Designing a minibinder for a Vibrio head decoration protein

The target is a head decoration protein from Vibrio, or possibly one domain of it.

Target sequence: MPEVFNQPGRVSAHLISEMKGVSKDNIVLTGGNFVSGEVLGLSADGTKYVKLDLDDAALFGAEAKAVLFGDVDATAADKNGLAHTRVCAVRADKLVWPDGITDPRKAEFIAELVALNVIPR

The binder is a helical miniprotein of 71 residues.

Starting design: SELQMLLRRVERMIRRAPRSAQPVHYRAFGRLQRQVARAERAEREGDPDAGFYRDLAYKVADALRELIRAA

The predicted pose of the binder on its target:
Amino acid sequence: MPEVFNQPGRVSAHLISEMKGVSKDNIVLTGGNFVSGEVLGLSADGTKYVKLDLDDAALFGAEAKAVLFGDVDATAADKNGLAHTRVCAVRADKLVWPDGITDPRKAEFIAELVALNVIPR
Amino acid sequence: SELQMLLRRVERMIRRAPRSAQPVHYRAFGRLQRQVARAERAEREGDPDAGFYRDLAYKVADALRELIRAA
């Protein structure tokens, strides 16, 4: 179920109409094997989605920009995929993080997703 | 504030660097701006981790200055 329930017809009609503006975008992935729910960063030129970089001082790839929908293996070549890039809710317990992430760093990435209106629940 | 002065200094460096590199530099500058905003918010709200966010902003600024100098 996409949402828990109020007056579903009236309230949902407005929100759905505005939110029907594409919660998912077609993206290009590079540089690894990605799984559904993985939190993604952007490449230096801003055209491809990459593994999240845990280096706090990294200039690129160190901010959360999307959540992947579906599995995509881009280890050998760049691949197309689908990702949540704005205005959606995602299950917080299904997000996939890099190994070794700390709780404070995870909170920073979650705040970045919230700023895109990608809301972990 | 010190962090706002830092932003002004770094932006000046970007403007003096080659124009062909400026799009990449301004994208990285956005990263710095967001980190500064986070640090300033943490300071205003009395977050016990405000010093950590401030130190991170300076680390990101150092990385960006190195990127600009390498161009």

The site on the target comprises loop residues Ala44 to Gly46 and much of Asp55 to Glu63, Lys65 on a strand, and the helical residues Arg105, Glu108 and Glu112. The binder faces it with helices 2 and 3.

Nothing here is measured: structures and effects on binding all come from computation. Each variant is made from, and compared with, the working design, meaning the best one so far.

1. Suppose R31F is introduced in helix 2. What happens to predicted binding? Result: It decreases. Binder Arg31 hydrogen-bonds to the backbone of target Asp56 and rests against Glu63, though it also lies near the like-charged Arg105. Phenylalanine cannot donate that hydrogen bond, which may explain why the variant has no reliable modelled placement.

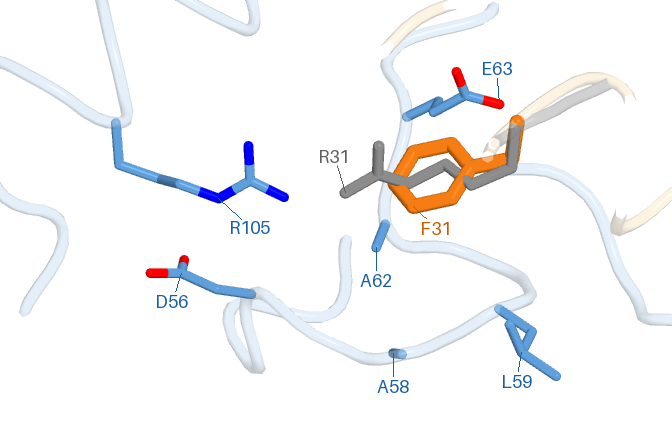
R31F overlaid on the earlier pose near target Asp56, Glu63 and Arg105, with the old side chain gray, the new one orange and target residues blue. In every panel, a dashed line is a polar contact in that particular model; a bond that most other predictions lack is treated as absent in the text.

2. What happens to binding in the R31H variant? Result: It likely goes down. Histidine can donate a hydrogen bond, but it is shorter than arginine and mostly uncharged, so it may not replace the contacts with target Asp56 and Glu63. How this variant sits is uncertain.

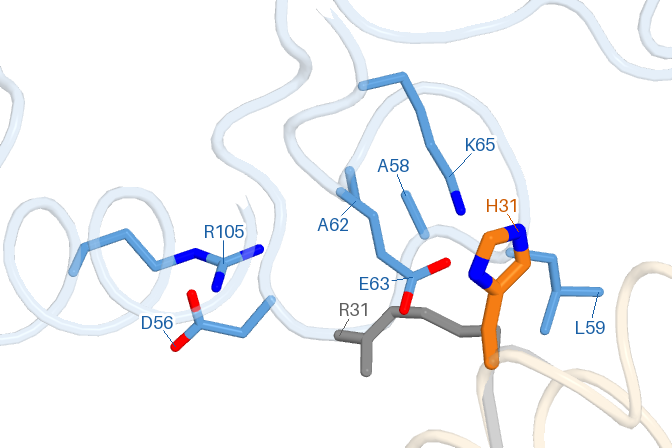
R31H overlaid on the earlier pose near target Asp56, Glu63 and Arg105.

3. Does R27E, in helix 2, leave predicted binding better or worse than in the working design? Result: Worse. Binder Arg27 lies along target Ala44, Asp45 and Gly46, hydrogen-bonding to the backbone of the first two. Glutamate cannot donate such bonds and would bring negative charge toward Asp45. Both are plausible causes, though no dependable complex emerges to check them against.

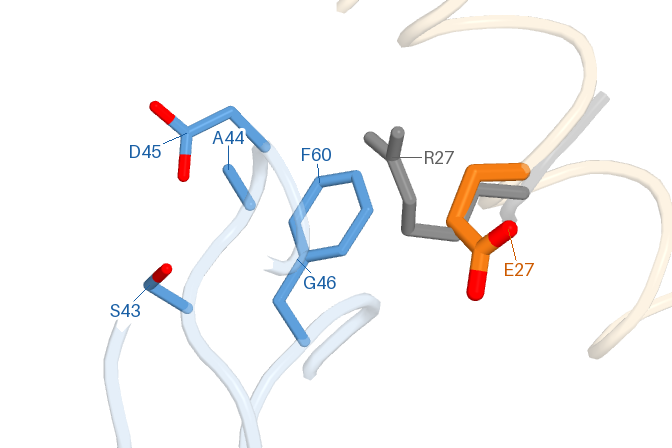
R27E beside target Ala44, Asp45 and Gly46.

4. Suppose L67Q is introduced in helix 3. What happens to predicted binding? Result: It decreases. Binder Leu67 nestles against target Leu59 and Phe60, a hydrophobic patch in an otherwise largely charged site. The variant cannot be placed with confidence, probably because glutamine's polar amide is a poor partner for those side chains.

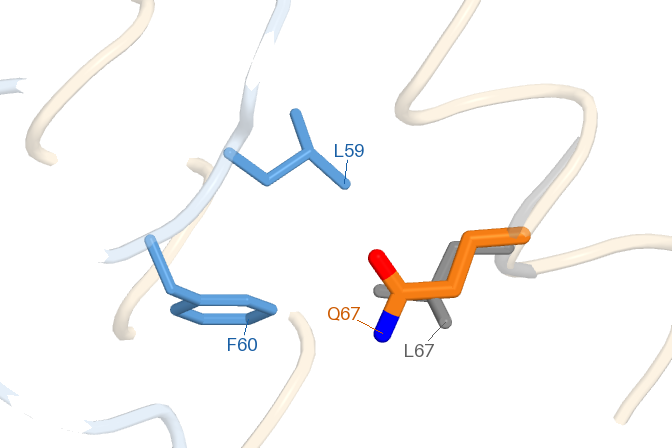
L67Q overlaid on the earlier pose near target Leu59 and Phe60.

5. What happens to binding in the R31I variant? Result: It likely goes down, and the binding arrangement is unresolved. Isoleucine is compact and hydrophobic, with neither arginine's reach nor a side-chain donor for the backbone of target Asp56. Removing the positive charge near target Arg105 apparently does not compensate.

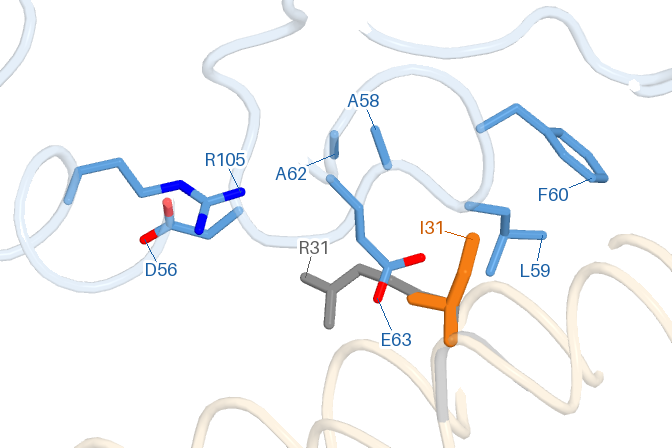
R31I overlaid on the earlier pose near target Asp56, Leu59 and Glu63.

6. Is predicted binding better or worse with R31Y? Result: Worse, again without a trustworthy placement. Tyrosine offers length and a hydroxyl, but it is rigid and neutral. All the substitutions here suggest that the space between target Asp56 and Glu63 suits a flexible, positively charged hydrogen-bond donor.

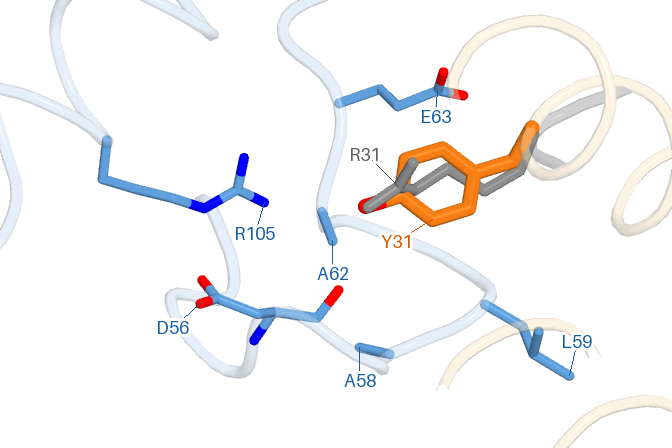
R31Y overlaid on the earlier pose near target Asp56, Glu63 and Arg105.

7. Suppose L56Y is introduced in helix 3. What happens to predicted binding? Result: It decreases. Binder Leu56 rests against the target's Asp56. A bulky aromatic ring may fit poorly there and offers no charge to complement the aspartate, but the variant's position is too uncertain to confirm this.

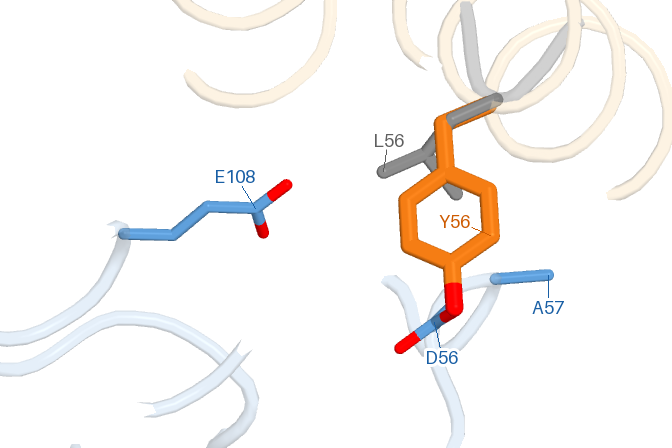
L56Y overlaid on the earlier pose near target Asp56, Ala57 and Glu108.

8. What happens to binding in the F52Y variant, altered in helix 3? Result: It likely goes up. Binder Phe52 only grazes target Glu108, while Tyr52 lightly brushes Asp56 and Arg105 as well. Binder Arg31 also gains a hydrogen bond to the backbone of target Ala58. The added hydroxyl plausibly suits these polar surroundings, although such faint contacts explain the gain only in part. F52Y joins the working design.

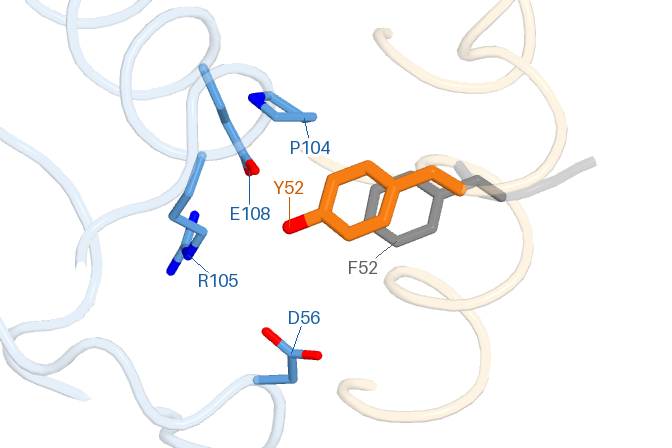
F52Y beside target Asp56, Arg105 and Glu108.

9. Does R27F leave predicted binding better or worse? Result: Worse. Binder Arg27 hydrogen-bonds to the backbone of target Ala44 and touches Asp45. Phe27 gives up that bond and spreads across Leu42, Ala44, Asp45, Gly46 and Phe60. Binder Val24 moves from target Phe60 to Asp45, and binder Lys59 meets target Ala57. Broader packing does not seem to repay the lost hydrogen bond and the displaced valine.

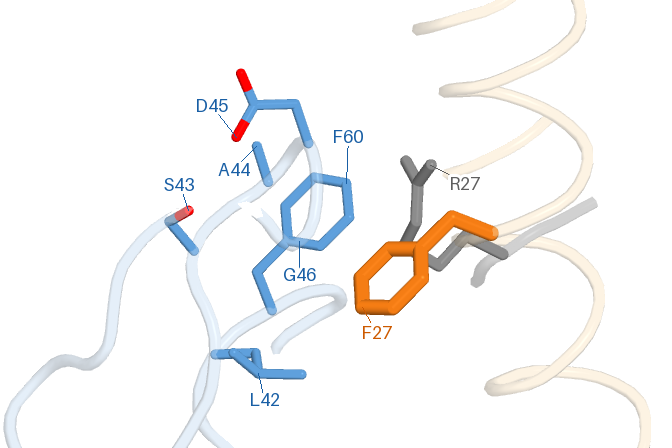
R27F beside target Leu42, Ala44, Asp45, Gly46 and Phe60.

10. Suppose R38E is introduced in helix 2. What happens to predicted binding? Result: It decreases. Binder Arg38 lies against target Glu108 and forms a salt bridge with Glu112, whereas Glu38 keeps no lasting contact. Reversing the charge removes the bridge and probably adds repulsion from this acidic helix.

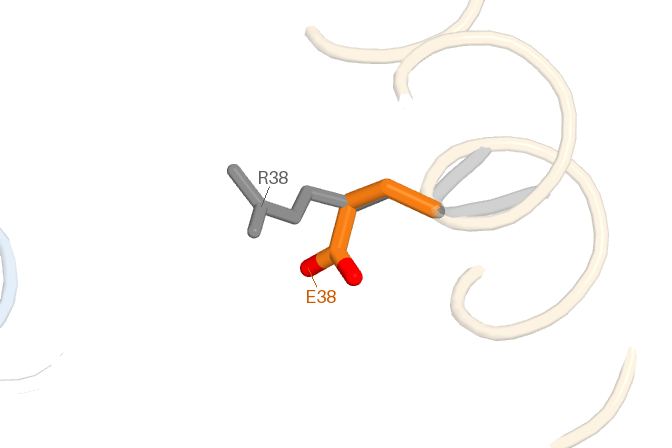
R38E with the old binder overlaid on the new pose and no target residue near enough to draw.

11. What happens to binding in the Q35L variant, altered in helix 2? Result: It likely goes down sharply, and no credible complex is found. Binder Gln35 has no persistent contact with the target, so the contacts do not explain the drop. Leucine might disturb the polar surroundings of the neighboring arginines, but that is speculation.

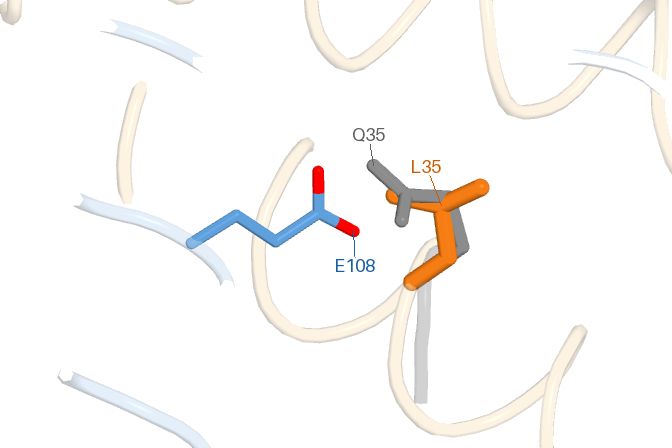
Q35L overlaid on the earlier pose near target Glu108.

12. Is predicted binding better or worse with A63R, in helix 3? Result: Far better. Binder Ala63 touches target Ala57 and Leu59. Arg63 keeps those contacts and adds a salt bridge to target Asp55. The likely advantage is that its hydrocarbon stem can lie on the nonpolar residues while its charged tip reaches the aspartate. A63R is carried forward alongside F52Y.

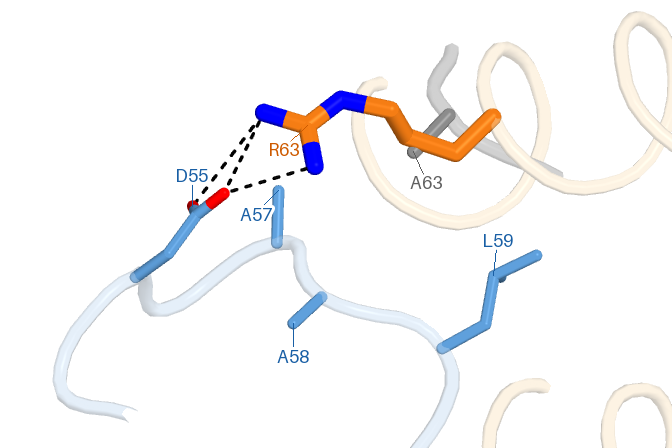
A63R beside target Asp55, Ala57 and Leu59.

13. Suppose L56R is introduced. What happens to predicted binding? Result: It increases. Binder Leu56 contacts target Asp56 and Ala57. Arg56 lets go of Ala57 but stays against Asp56, forming salt bridges with it and Glu108. Target Arg105 is now close to binder Arg31, Arg38 and Arg56, yet the bridges appear to outweigh that repulsion. The contrast with tyrosine suggests that charge and flexibility matter more here than size. L56R is kept.

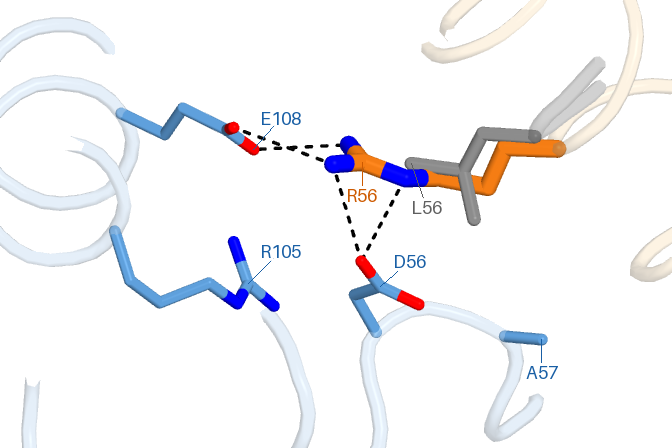
L56R beside target Asp56, Ala57, Arg105 and Glu108.

14. What happens to binding in the V24A variant, altered in helix 2? Result: It likely goes down. Binder Val24 leans on target Phe60, while Ala24 makes no consistent contact. Binder Arg27 also loses touch with target Gly46. Alanine seems too small to reach the ring, which may loosen this end of the interface.

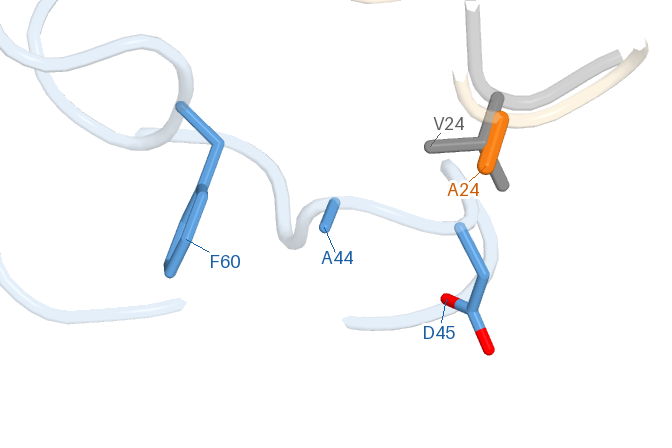
V24A beside target Ala44, Asp45 and Phe60.

15. Does Y53R, in helix 3, leave predicted binding better or worse? Result: Neither; it looks about equal. Binder Tyr53 only skims target Glu108, and Arg53 forms a salt bridge with it. Target Glu63 gains a salt bridge from binder Arg31 and a hydrogen bond from binder Gln35. However, binder Arg38 loses its own bridge to Glu108, while moving clear of target Arg105. The arginines may simply be trading a partner. The working design keeps Tyr53.

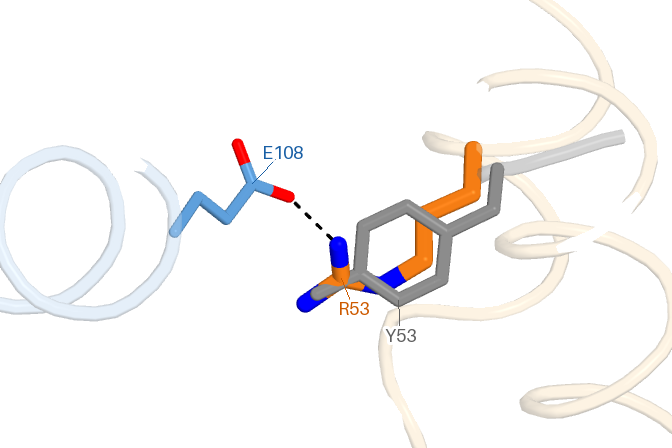
Y53R beside target Glu108.

16. Suppose R63W is introduced. What happens to predicted binding? Result: It decreases greatly. Binder Arg63 bridges to target Asp55 and lies on Ala57 and Leu59, but Trp63 holds no stable contact, and the binder shifts. Binder Arg27 loses its hydrogen bond to the backbone of target Asp45, Ala28 leaves target Leu59, and Arg38 moves away from target Arg105. Since the small, uncharged alanine held its place here, tryptophan's bulk probably adds to the cost of losing the charge.

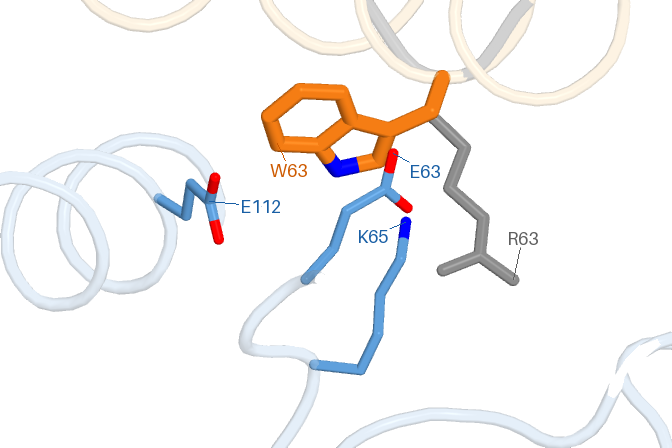
R63W with the old binder overlaid on the new pose, shown with target Glu63, Lys65 and Glu112.

17. What happens to binding in the R63K variant? Result: It likely stays put. Like arginine, binder Lys63 forms a salt bridge with target Asp55 and rests on Ala57 and Leu59. Binder Arg31 gains a salt bridge with target Glu63, with no clear overall benefit. A long, flexible, positive side chain seems to be what counts. Arg63 is retained.

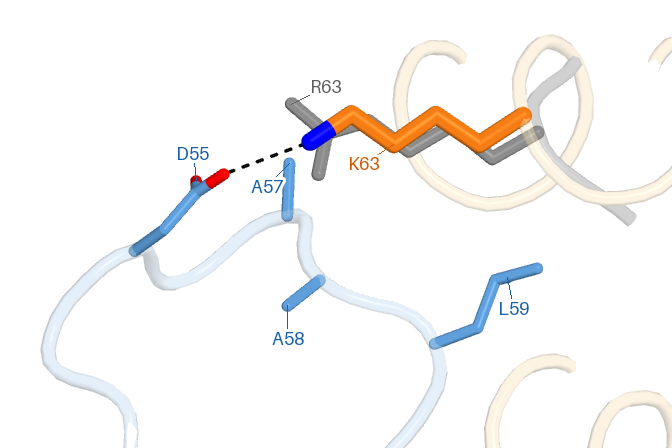
R63K beside target Asp55, Ala57 and Leu59.

The best design overall carries F52Y, L56R and A63R. It is predicted to bind far better than the starting design, and its interface is modelled with confidence. In this complex, binder Tyr52 hydrogen-bonds to target Asp56.

Final design: SELQMLLRRVERMIRRAPRSAQPVHYRAFGRLQRQVARAERAEREGDPDAGYYRDRAYKVADRLRELIRAA

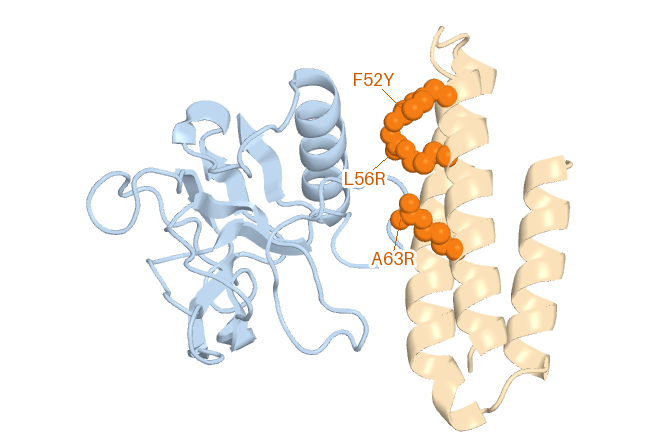
The whole final complex, with the target pale blue, the binder pale orange and the side chains that differ from the start as orange spheres.

The predictions favor a binder that covers the target's hydrophobic patch and surrounds it with long, positive side chains. Target Leu59 and Phe60 are best met by nonpolar residues: valine over alanine at binder position 24, and leucine over glutamine at 67. Binder Ala28 and Leu64 also touch the patch, but are not varied.

For the acidic residues, the predictions favor arginine or lysine at binder position 63, reaching target Asp55; arginine at 56, between target Asp56 and Glu108; and arginine at 38, facing target Glu108 and Glu112. Binder Arg34, also not varied, pairs with target Glu63. Arginine is preferred at binder positions 27 and 31 too, where it hydrogen-bonds to the backbone of the target's loops. Tyrosine is favored over phenylalanine at 52.

On the binder, the predictions argue against glutamate at 27 or 38, aromatic rings at 27, 31, 56 or 63, and isoleucine at 31. They also disfavor leucine in place of Gln35, for reasons that remain unclear. More positive charge is not always a computed gain: arginine at 53 offers no clear advantage where target Glu108 already has partners.